The binder, an antibody Fv, covered a mostly helical surface on the small subunit of exodeoxyribonuclease 7 from Eubacteriales. This surface ran along two helices, where hydrophobic side chains lay beside acidic ones, and took in the polar loop joining them. All structures here were modelled, and every binding outcome is a computed prediction, not a measurement.

Target sequence: MKKEMTFEAAGTELDAILAELSDSETPLDRSLVLYARAAELIAFCNETLQKAQITIDEIDAKNAGKQE

Starting design: VH: EVQLVESGAEVKKPGASVKVSCKASGYSVLKALLHWVRQAPGQRLEWMGWIIILFGLLKYSQKFQDRVTITRDTSASTAYMELSSLRSEDTAIYYCARNPSRTKKSKKKDSRRALKYWGQGTLVTVSS VL: QSALTQPASVSGSPGQSITISCTGTSSDIGVYKGFSWFQQHPGKAPKLMLYDVSNRPSGVSSRFSGSKSGNTASLTISGLQAEDEADYYCSSYLRFAIVVFGGGTKLTVL

A model of the two together, with the target as the first chain:
Amino acid sequence: MKKEMTFEAAGTELDAILAELSDSETPLDRSLVLYARAAELIAFCNETLQKAQITIDEIDAKNAGKQE
Amino acid sequence: EVQLVESGAEVKKPGASVKVSCKASGYSVLKALLHWVRQAPGQRLEWMGWIIILFGLLKYSQKFQDRVTITRDTSASTAYMELSSLRSEDTAIYYCARNPSRTKKSKKKDSRRALKYWGQGTLVTVSS
Amino acid sequence: QSALTQPASVSGSPGQSITISCTGTSSDIGVYKGFSWFQQHPGKAPKLMLYDVSNRPSGVSSRFSGSKSGNTASLTISGLQAEDEADYYCSSYLRFAIVVFGGGTKLTVL
């Protein structure tokens, strides 16, 4: 994979997409392209946050074990 | 004119589910972000998620994602919020809210951050 | 998680100006992308008073104004009137159109 997405870049791109999607003048063809990209960015956000939560849970479990 | 009309109040027992509807007026509202926000008595507003009705594009709050399901019926211009495994702490008024569409050639300010339109709210009471 | 902090209450006399603050912190999910203010009377849905820091929707009195410095937004109500007595909430957008709300401020008009 050559291109790396950051959480910040994905959020910035999604914000722009949502602005254009909310415009009642945006043609249907364009809206479908924007929707497809937005879905990818949201999936990335959800995966990134899930991975972060898993990491936090592992750290907490490790710290709890050390308190034995 | 944008209007958001929610379903009527509900009384539920713990462990049940509730499904609140929000009917949005007008075609242009199908592309807008429609947010679900709740408010327990005496508490702050809590964001639950958003949907774009036309596409079914969704984003859930991390707090609610395991119990909330947002759906829609595009032909009825209606969104639904279902909260499962209800607890007494889920007693609240549930609102739908949305930003305005960019239908006018006015200033180029980004009104997407303006939750201008609100439903009347649906009281859900969870009691044993 | 991101939070917006407001004072629990403020008070003023008719004709005075009051200011309500709303302070956010940076978070791992983003920088606050503008601030909105809502007025809520008992039993009513919130009403948008200001968006994107200082913009008033049509139908909102020019007595309501807004400003921002860093991550602190301020709502100023000039010429305070009895009907201004309500709860006031700030909110902001984060990345992915995630919305956060402040805890609310009860304004009492004495």

Binder residues carry the prefix H: for the heavy chain or L: for the light chain, and unprefixed residues belong to the target. Numbering is sequential along each chain. Each design was made from, and compared with, the best design so far, called the parent.

At the start, H:Trp50, H:Phe55 and H:Leu57 of CDR-H2 lay across the target from Leu18 and Leu21 to Tyr35 and Ile42. L:Phe96 of CDR-L3 covered a patch around Phe7, Leu14 and Cys45, while H:Lys31 of CDR-H1 reached the loop at Thr26.

## Design 1: H:Leu57 and L:Asp28

Mutating H:leucine 57 to threonine and L:aspartate 28 to proline shifted predicted binding very unfavorably. H:Leu57 had rested against Tyr35, Ala38, Ala39 and Ile42, while L:Asp28 in CDR-L1 had only grazed Phe7. The new complex could not be modelled with confidence, so its contacts were unknown. A shorter, more polar threonine may have covered the hydrophobic patch poorly, or proline may have distorted its loop. The parent was kept.

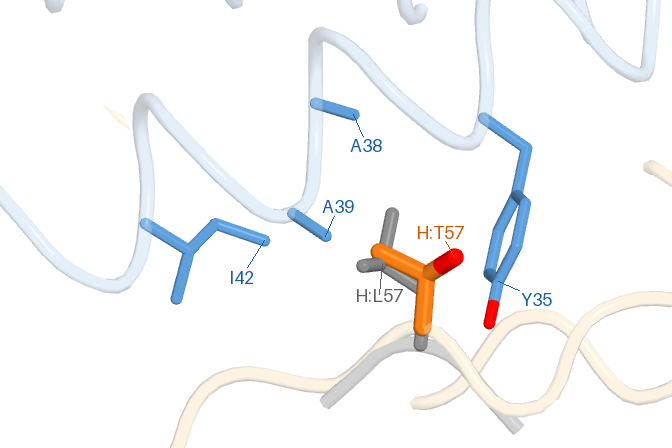
H:leucine 57 to threonine beside Tyr35, Ala38, Ala39 and Ile42, with the old side chain gray, the new one orange and the target's residues blue. Each close-up shows one of several predicted models, with close polar atoms joined by dashes; a bond that most other predictions lack is treated as absent in the text.

## Design 2: H:Leu33

What mutating H:leucine 33 to isoleucine did, basically, was leave predicted binding about as it was. Both side chains lay against Leu18 from CDR-H1. They share the same size and hydrophobic character, and this contact seemed indifferent to where the chain branched. The mutation was not carried forward.

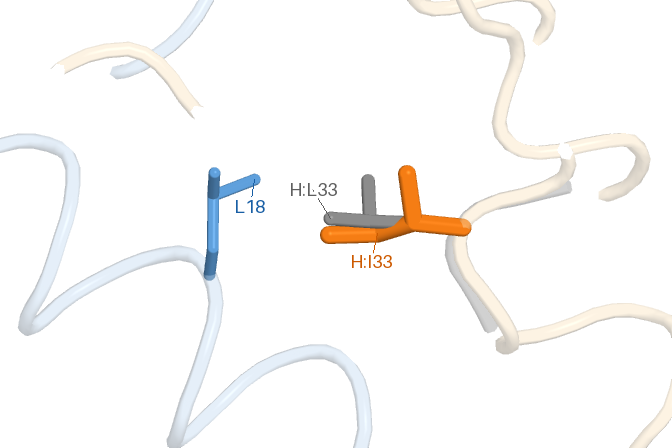
H:leucine 33 to isoleucine, shown with Leu18.

## Design 3: H:Trp50 and H:Phe55

Per the predictions, mutating H:tryptophan 50 to leucine and H:phenylalanine 55 to isoleucine appeared to compromise binding severely. The tryptophan had bridged Leu18 and Ile42, and the phenylalanine had met Leu21, Ser31, Leu32 and Tyr35. No reliable binding arrangement emerged for the mutant. Replacing both rings with smaller side chains may have left too little bulk between the helices, though this design could not separate the two effects. Both were discarded.

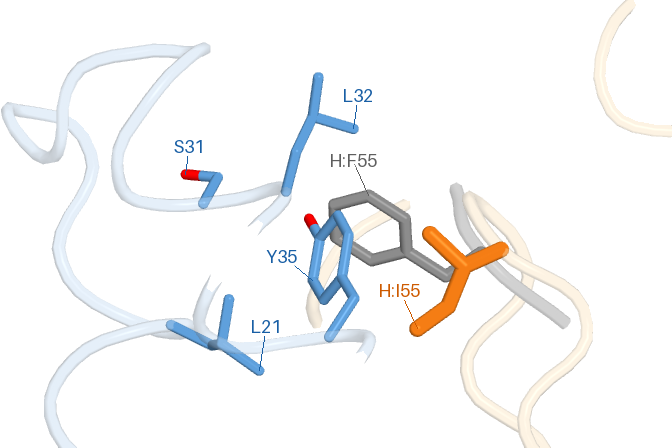
H:phenylalanine 55 to isoleucine, shown with Leu21, Ser31, Leu32 and Tyr35.

## Design 4: H:Lys31

Basically, mutating H:lysine 31 to arginine pushed predicted binding upward. The lysine had hydrogen-bonded to the backbone of Thr26. Arginine kept that bond, added others to the backbone of Leu21 and to Ser31, and settled against Ser22. Its broad guanidinium group can donate hydrogen bonds in several directions, which probably suited the oxygens exposed where the helix gives way to the loop. This design became the parent.

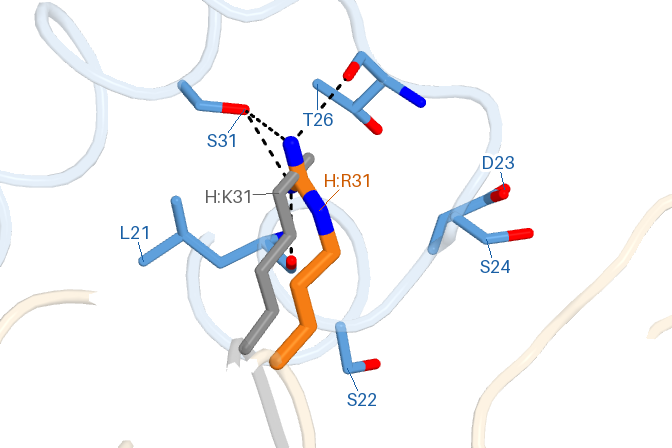
H:lysine 31 to arginine, shown with Leu21, Ser22, Thr26 and Ser31.

## Design 5: H:Arg31 and H:Leu57

Mutating H:arginine 31 to lysine and H:leucine 57 to aspartate, when applied to the new parent, shifted modelled binding sharply for the worse. The binder moved on the target. Lysine bonded to the backbone of Asp23 and Thr26 but gave up the links to Leu21, Ser22 and Ser31. Aspartate still touched Tyr35 and bonded to the backbone of Ala39, but no longer covered Ala38 or Ile42.

New contacts from H:Phe55 to Leu32 and from H:Arg102 to Asp23 and Ser24 did not compensate. Undoing the arginine presumably cost something, and a charge on a hydrophobic patch probably added to the loss. The parent stood.

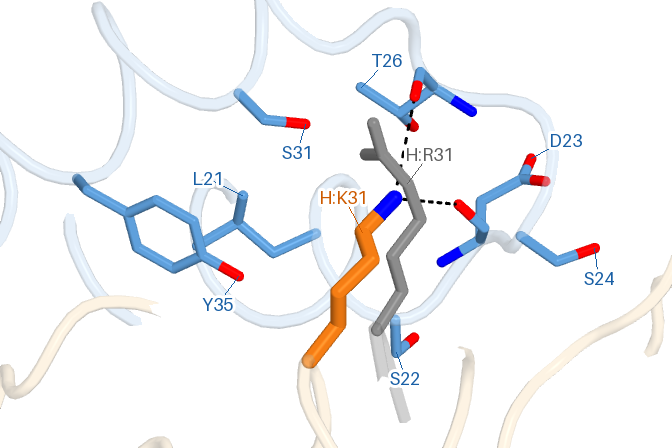
H:arginine 31 to lysine, shown with Leu21 to Thr26, Ser31 and Tyr35.

## Design 6: H:Ser28 and L:Leu94

What mutating H:serine 28 to aspartate and L:leucine 94 to aspartate did was reduce predicted binding. The CDR-H1 serine had skimmed Ser22 and Ser24, and its replacement skimmed only Ser24. Position L:94 in CDR-L3 had no lasting target contact either way.

Elsewhere, H:Leu33 lost Leu18 and H:Asp110 came close to the like-charged Asp15, although H:Arg112 gained a salt bridge to Asp15 and H:Arg102 reached Ala19. Extra negative charge may have been unwelcome near an acidic target, but the local contacts did not explain the loss. Neither mutation was kept.

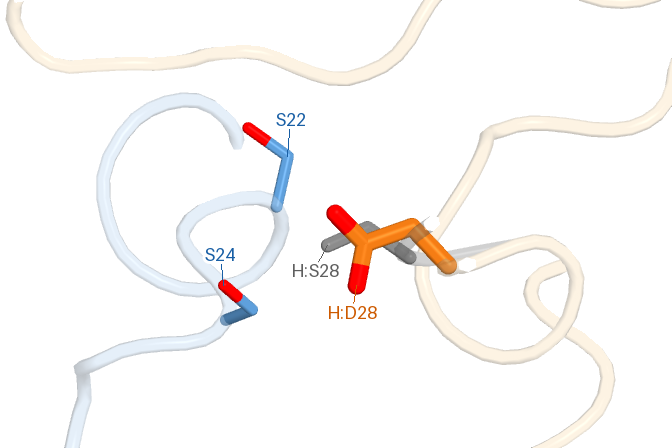
H:serine 28 to aspartate, shown with Ser22 and Ser24.

## Design 7: H:Leu57

Per the modelling, mutating H:leucine 57 to histidine appeared to weaken binding greatly. Histidine still contacted Tyr35, Ala38, Ala39 and Ile42 and added a hydrogen bond to the backbone of Tyr35, while H:Lys59 picked up Cys45. The contacts alone therefore did not account for the drop.

A likely reason was the cost of burying a polar ring on a hydrophobic patch. That reading also fitted the threonine and aspartate designs, although only histidine was tested alone. Leucine stayed.

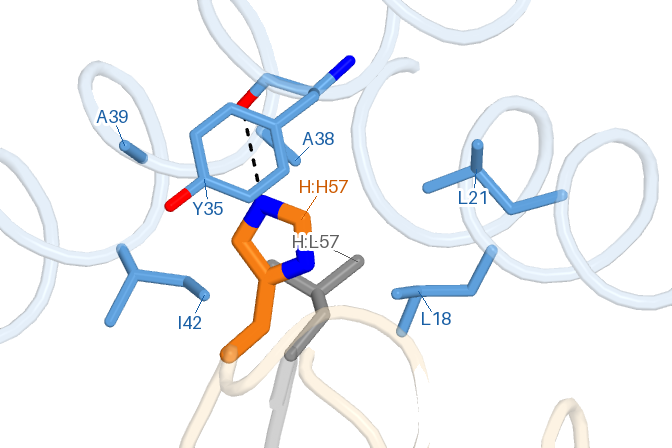
H:leucine 57 to histidine, shown with Tyr35, Ala38, Ala39 and Ile42.

## Design 8: H:Ser101

Basically, mutating H:serine 101 to histidine pushed predicted binding neither up nor down. The CDR-H3 serine had only brushed Ser22, whereas histidine leaned on it and bonded to its backbone. At this polar edge, the new bond may merely have replaced one to water. The parent was unchanged.

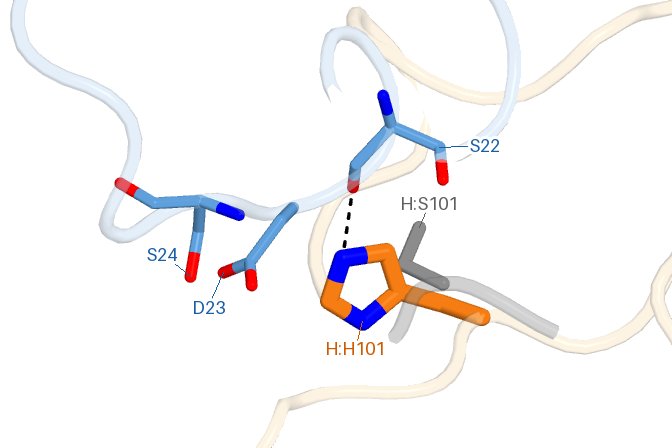
H:serine 101 to histidine, shown with Ser22, Asp23 and Ser24.

## Design 9: H:Ile52

Mutating H:isoleucine 52 to arginine, when introduced into the parent, shifted computed binding unfavorably. The CDR-H2 isoleucine had made slight contact with Leu18 and Leu21. Arginine pressed against Leu21 and bonded to its backbone, but H:Arg31 lost its own bond there and H:Phe55 lost contact with that leucine.

The new arginine seemed to displace established neighbors, and gains from H:Phe55 to Leu32 and H:Arg102 to Ser22 did not make up for it. The mutation was dropped.

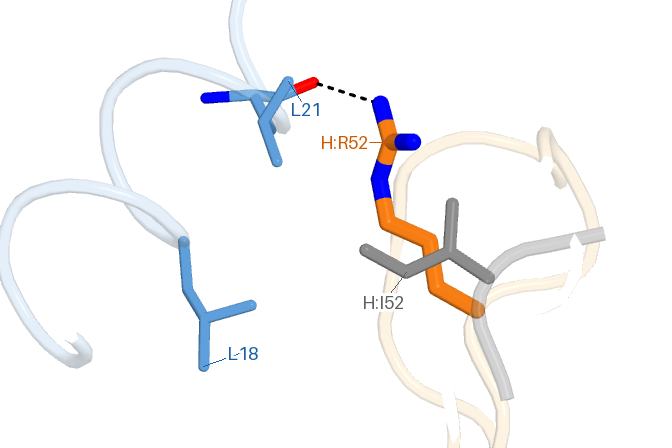
H:isoleucine 52 to arginine, shown with Leu18 and Leu21.

## Design 10: H:Ser28

What mutating H:serine 28 to phenylalanine did, basically, was leave expected binding much the same. The ring lay against Ser24, where serine had made only glancing contact with Ser22 and Ser24. A small polar loop residue probably offered little hydrophobic surface to bury. Serine was retained.

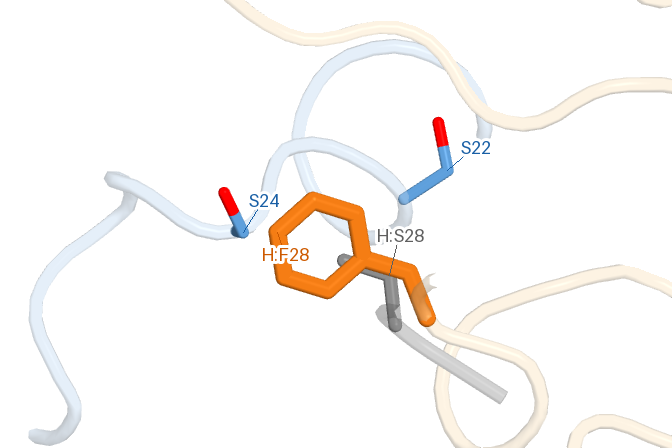
H:serine 28 to phenylalanine, shown with Ser22 and Ser24.

## Design 11: H:Arg102

Per the predictions, mutating H:arginine 102 to aspartate appeared to be neutral for binding. In the parent this CDR-H3 arginine only grazed Ser22, and aspartate made no persistent contact. The tolerated charge reversal suggested that the arginine had contributed little. The mutation was not kept.

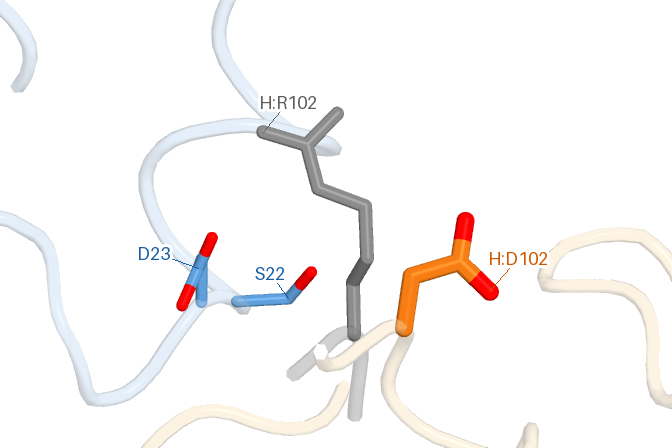
H:arginine 102 to aspartate, shown with Ser22 and Asp23.

## Design 12: H:Arg102

Basically, mutating H:arginine 102 to tryptophan moved modelled binding nowhere. The large ring brushed Ser22 and Asp23, scarcely more than arginine's light touch on Ser22. Like aspartate, it apparently found nothing firm to hold, and the parent remained.

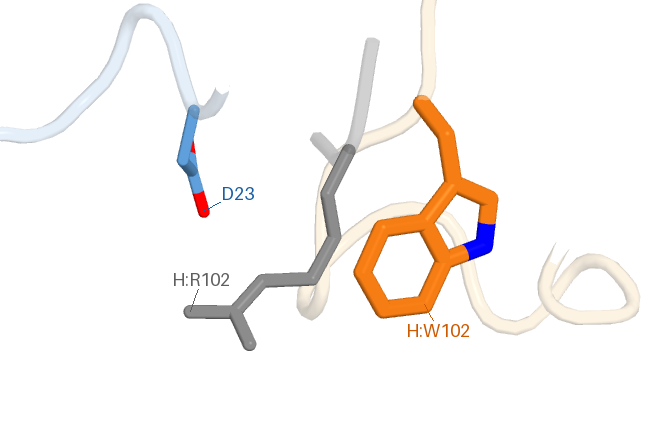
H:arginine 102 to tryptophan, shown with Asp23.

## Design 13: H:Phe55

Mutating H:phenylalanine 55 to isoleucine, when made alone in the parent, left predicted binding about where it was. Isoleucine kept Leu21 and Tyr35 but lost Ser31, and H:Lys59 gained contact with Ile42. An aliphatic side chain thus seemed sufficient here.

This cast suspicion on the loss of H:Trp50 in design 3, though that mutation was never isolated and the earlier parent lacked H:Arg31. Phenylalanine stayed.

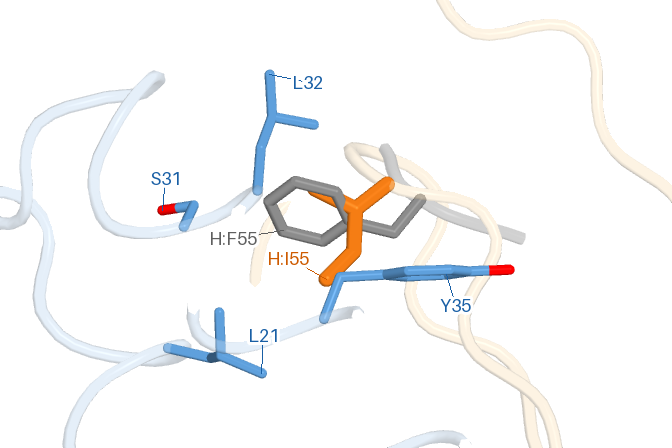
H:phenylalanine 55 to isoleucine, shown with Leu21, Ser31, Leu32 and Tyr35.

## Design 14: H:Lys104

What mutating H:lysine 104 to asparagine did was leave computed binding essentially unchanged. The CDR-H3 lysine had lain against Glu25 without forming a salt bridge, and the shorter asparagine had no regular contact with the target. That peripheral touch was evidently worth little. The parent was kept.

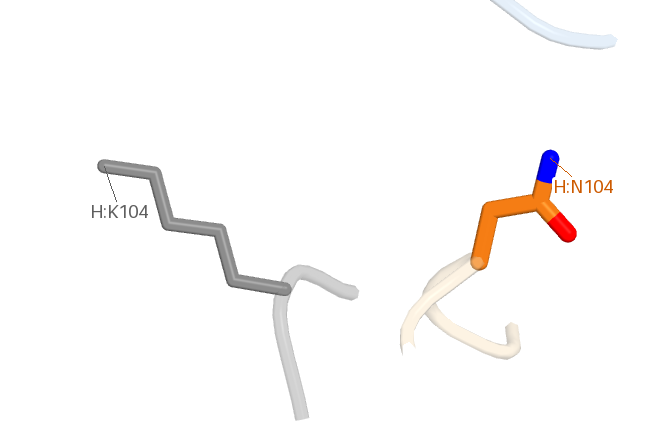
H:lysine 104 to asparagine, with the old binder overlaid on the new pose and no target residue near enough to draw.

## Design 15: L:Phe96

Per the modelling, mutating L:phenylalanine 96 to valine appeared to compromise binding. The ring had covered Phe7, Ala10, Gly11, Leu14 and Cys45. Valine reached only Leu14, although the hydrogen bond from its backbone to Asp15 survived. Small residues such as Ala10 and Gly11 leave room on a helix face, and valine was probably too short to fill it. The mutation was discarded.

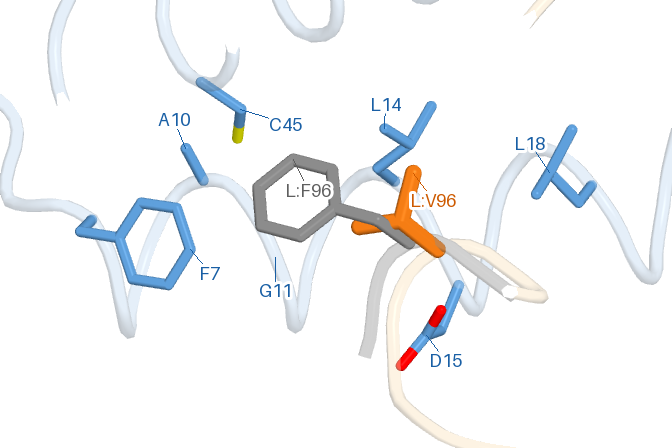
L:phenylalanine 96 to valine, shown with Phe7, Ala10, Gly11, Leu14, Asp15 and Cys45.

## Design 16: H:Arg102 and L:Arg95

Basically, mutating H:arginine 102 to lysine and L:arginine 95 to histidine pushed predicted binding higher. Lysine formed a salt bridge with Asp23, where arginine had merely skimmed Ser22. In CDR-L3, L:Arg95 had rested on Glu8 and Gly11. Histidine kept those contacts, extended to Thr12 and Asp15, and hydrogen-bonded to Glu8 and Asp15.

The compact ring seemed to fit between acidic residues along the helix, while lysine paired with a charge in the loop. Either or both could have produced the gain. Both were carried forward in the new parent.

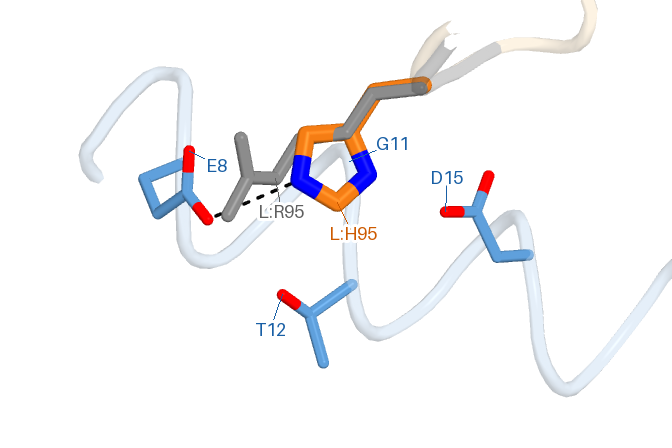
L:arginine 95 to histidine, shown with Glu8, Gly11, Thr12 and Asp15.

## Design 17: H:Arg112

Mutating H:arginine 112 to phenylalanine, when placed in that parent, left expected binding roughly level. The CDR-H3 arginine had no stable target contact, whereas the ring lay against Leu18 and Ala19. Why the added contact brought no benefit was unclear. The mutation was not adopted.

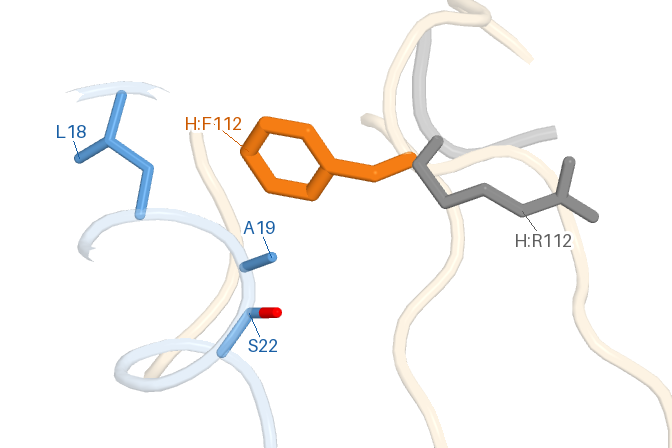
H:arginine 112 to phenylalanine, shown with Leu18, Ala19 and Ser22.

## The final design

Design 16 was the best overall, with a confidently modelled interface and far better predicted binding than the start. It carried H:lysine 31 to arginine, H:arginine 102 to lysine and L:arginine 95 to histidine.

Final sequence: VH: EVQLVESGAEVKKPGASVKVSCKASGYSVLRALLHWVRQAPGQRLEWMGWIIILFGLLKYSQKFQDRVTITRDTSASTAYMELSSLRSEDTAIYYCARNPSKTKKSKKKDSRRALKYWGQGTLVTVSS VL: QSALTQPASVSGSPGQSITISCTGTSSDIGVYKGFSWFQQHPGKAPKLMLYDVSNRPSGVSSRFSGSKSGNTASLTISGLQAEDEADYYCSSYLHFAIVVFGGGTKLTVL

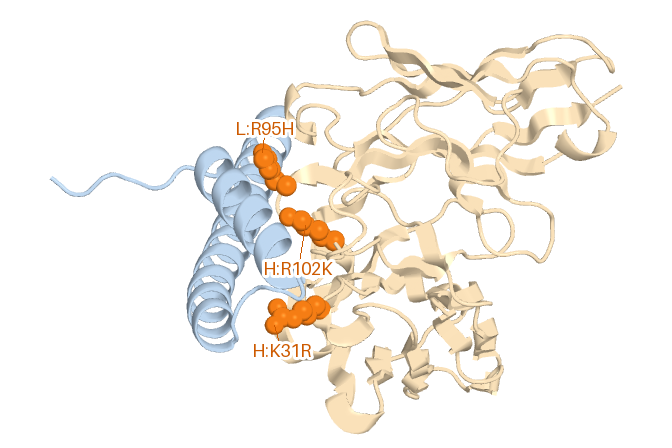
The final complex, with the target pale blue, the binder pale orange and side chains that differ from the start as orange spheres.

## What the target wanted

The predictions favored hydrophobic cover across the helices: leucine at H:57 over Tyr35, Ala38, Ala39 and Ile42, and a large ring at L:96 over the patch from Phe7 to Cys45. Tryptophan at H:50, bridging Leu18 and Ile42, probably mattered too. Isoleucine served about as well as the original residues at H:33 and H:55.

Around that core, they favored well-placed hydrogen-bond donors. Arginine at H:31 engaged the backbone around the loop, and histidine at L:95 and lysine at H:102, supported only as a pair, met Glu8, Asp15 and Asp23.

They disfavored polar side chains at H:57, a small one at L:96, arginine crowding Leu21 from H:52, and the paired aspartates at H:28 and L:94. Extra contact from H:28, H:101 or H:112 brought no clear predicted gain, so touching more of the target was not enough by itself.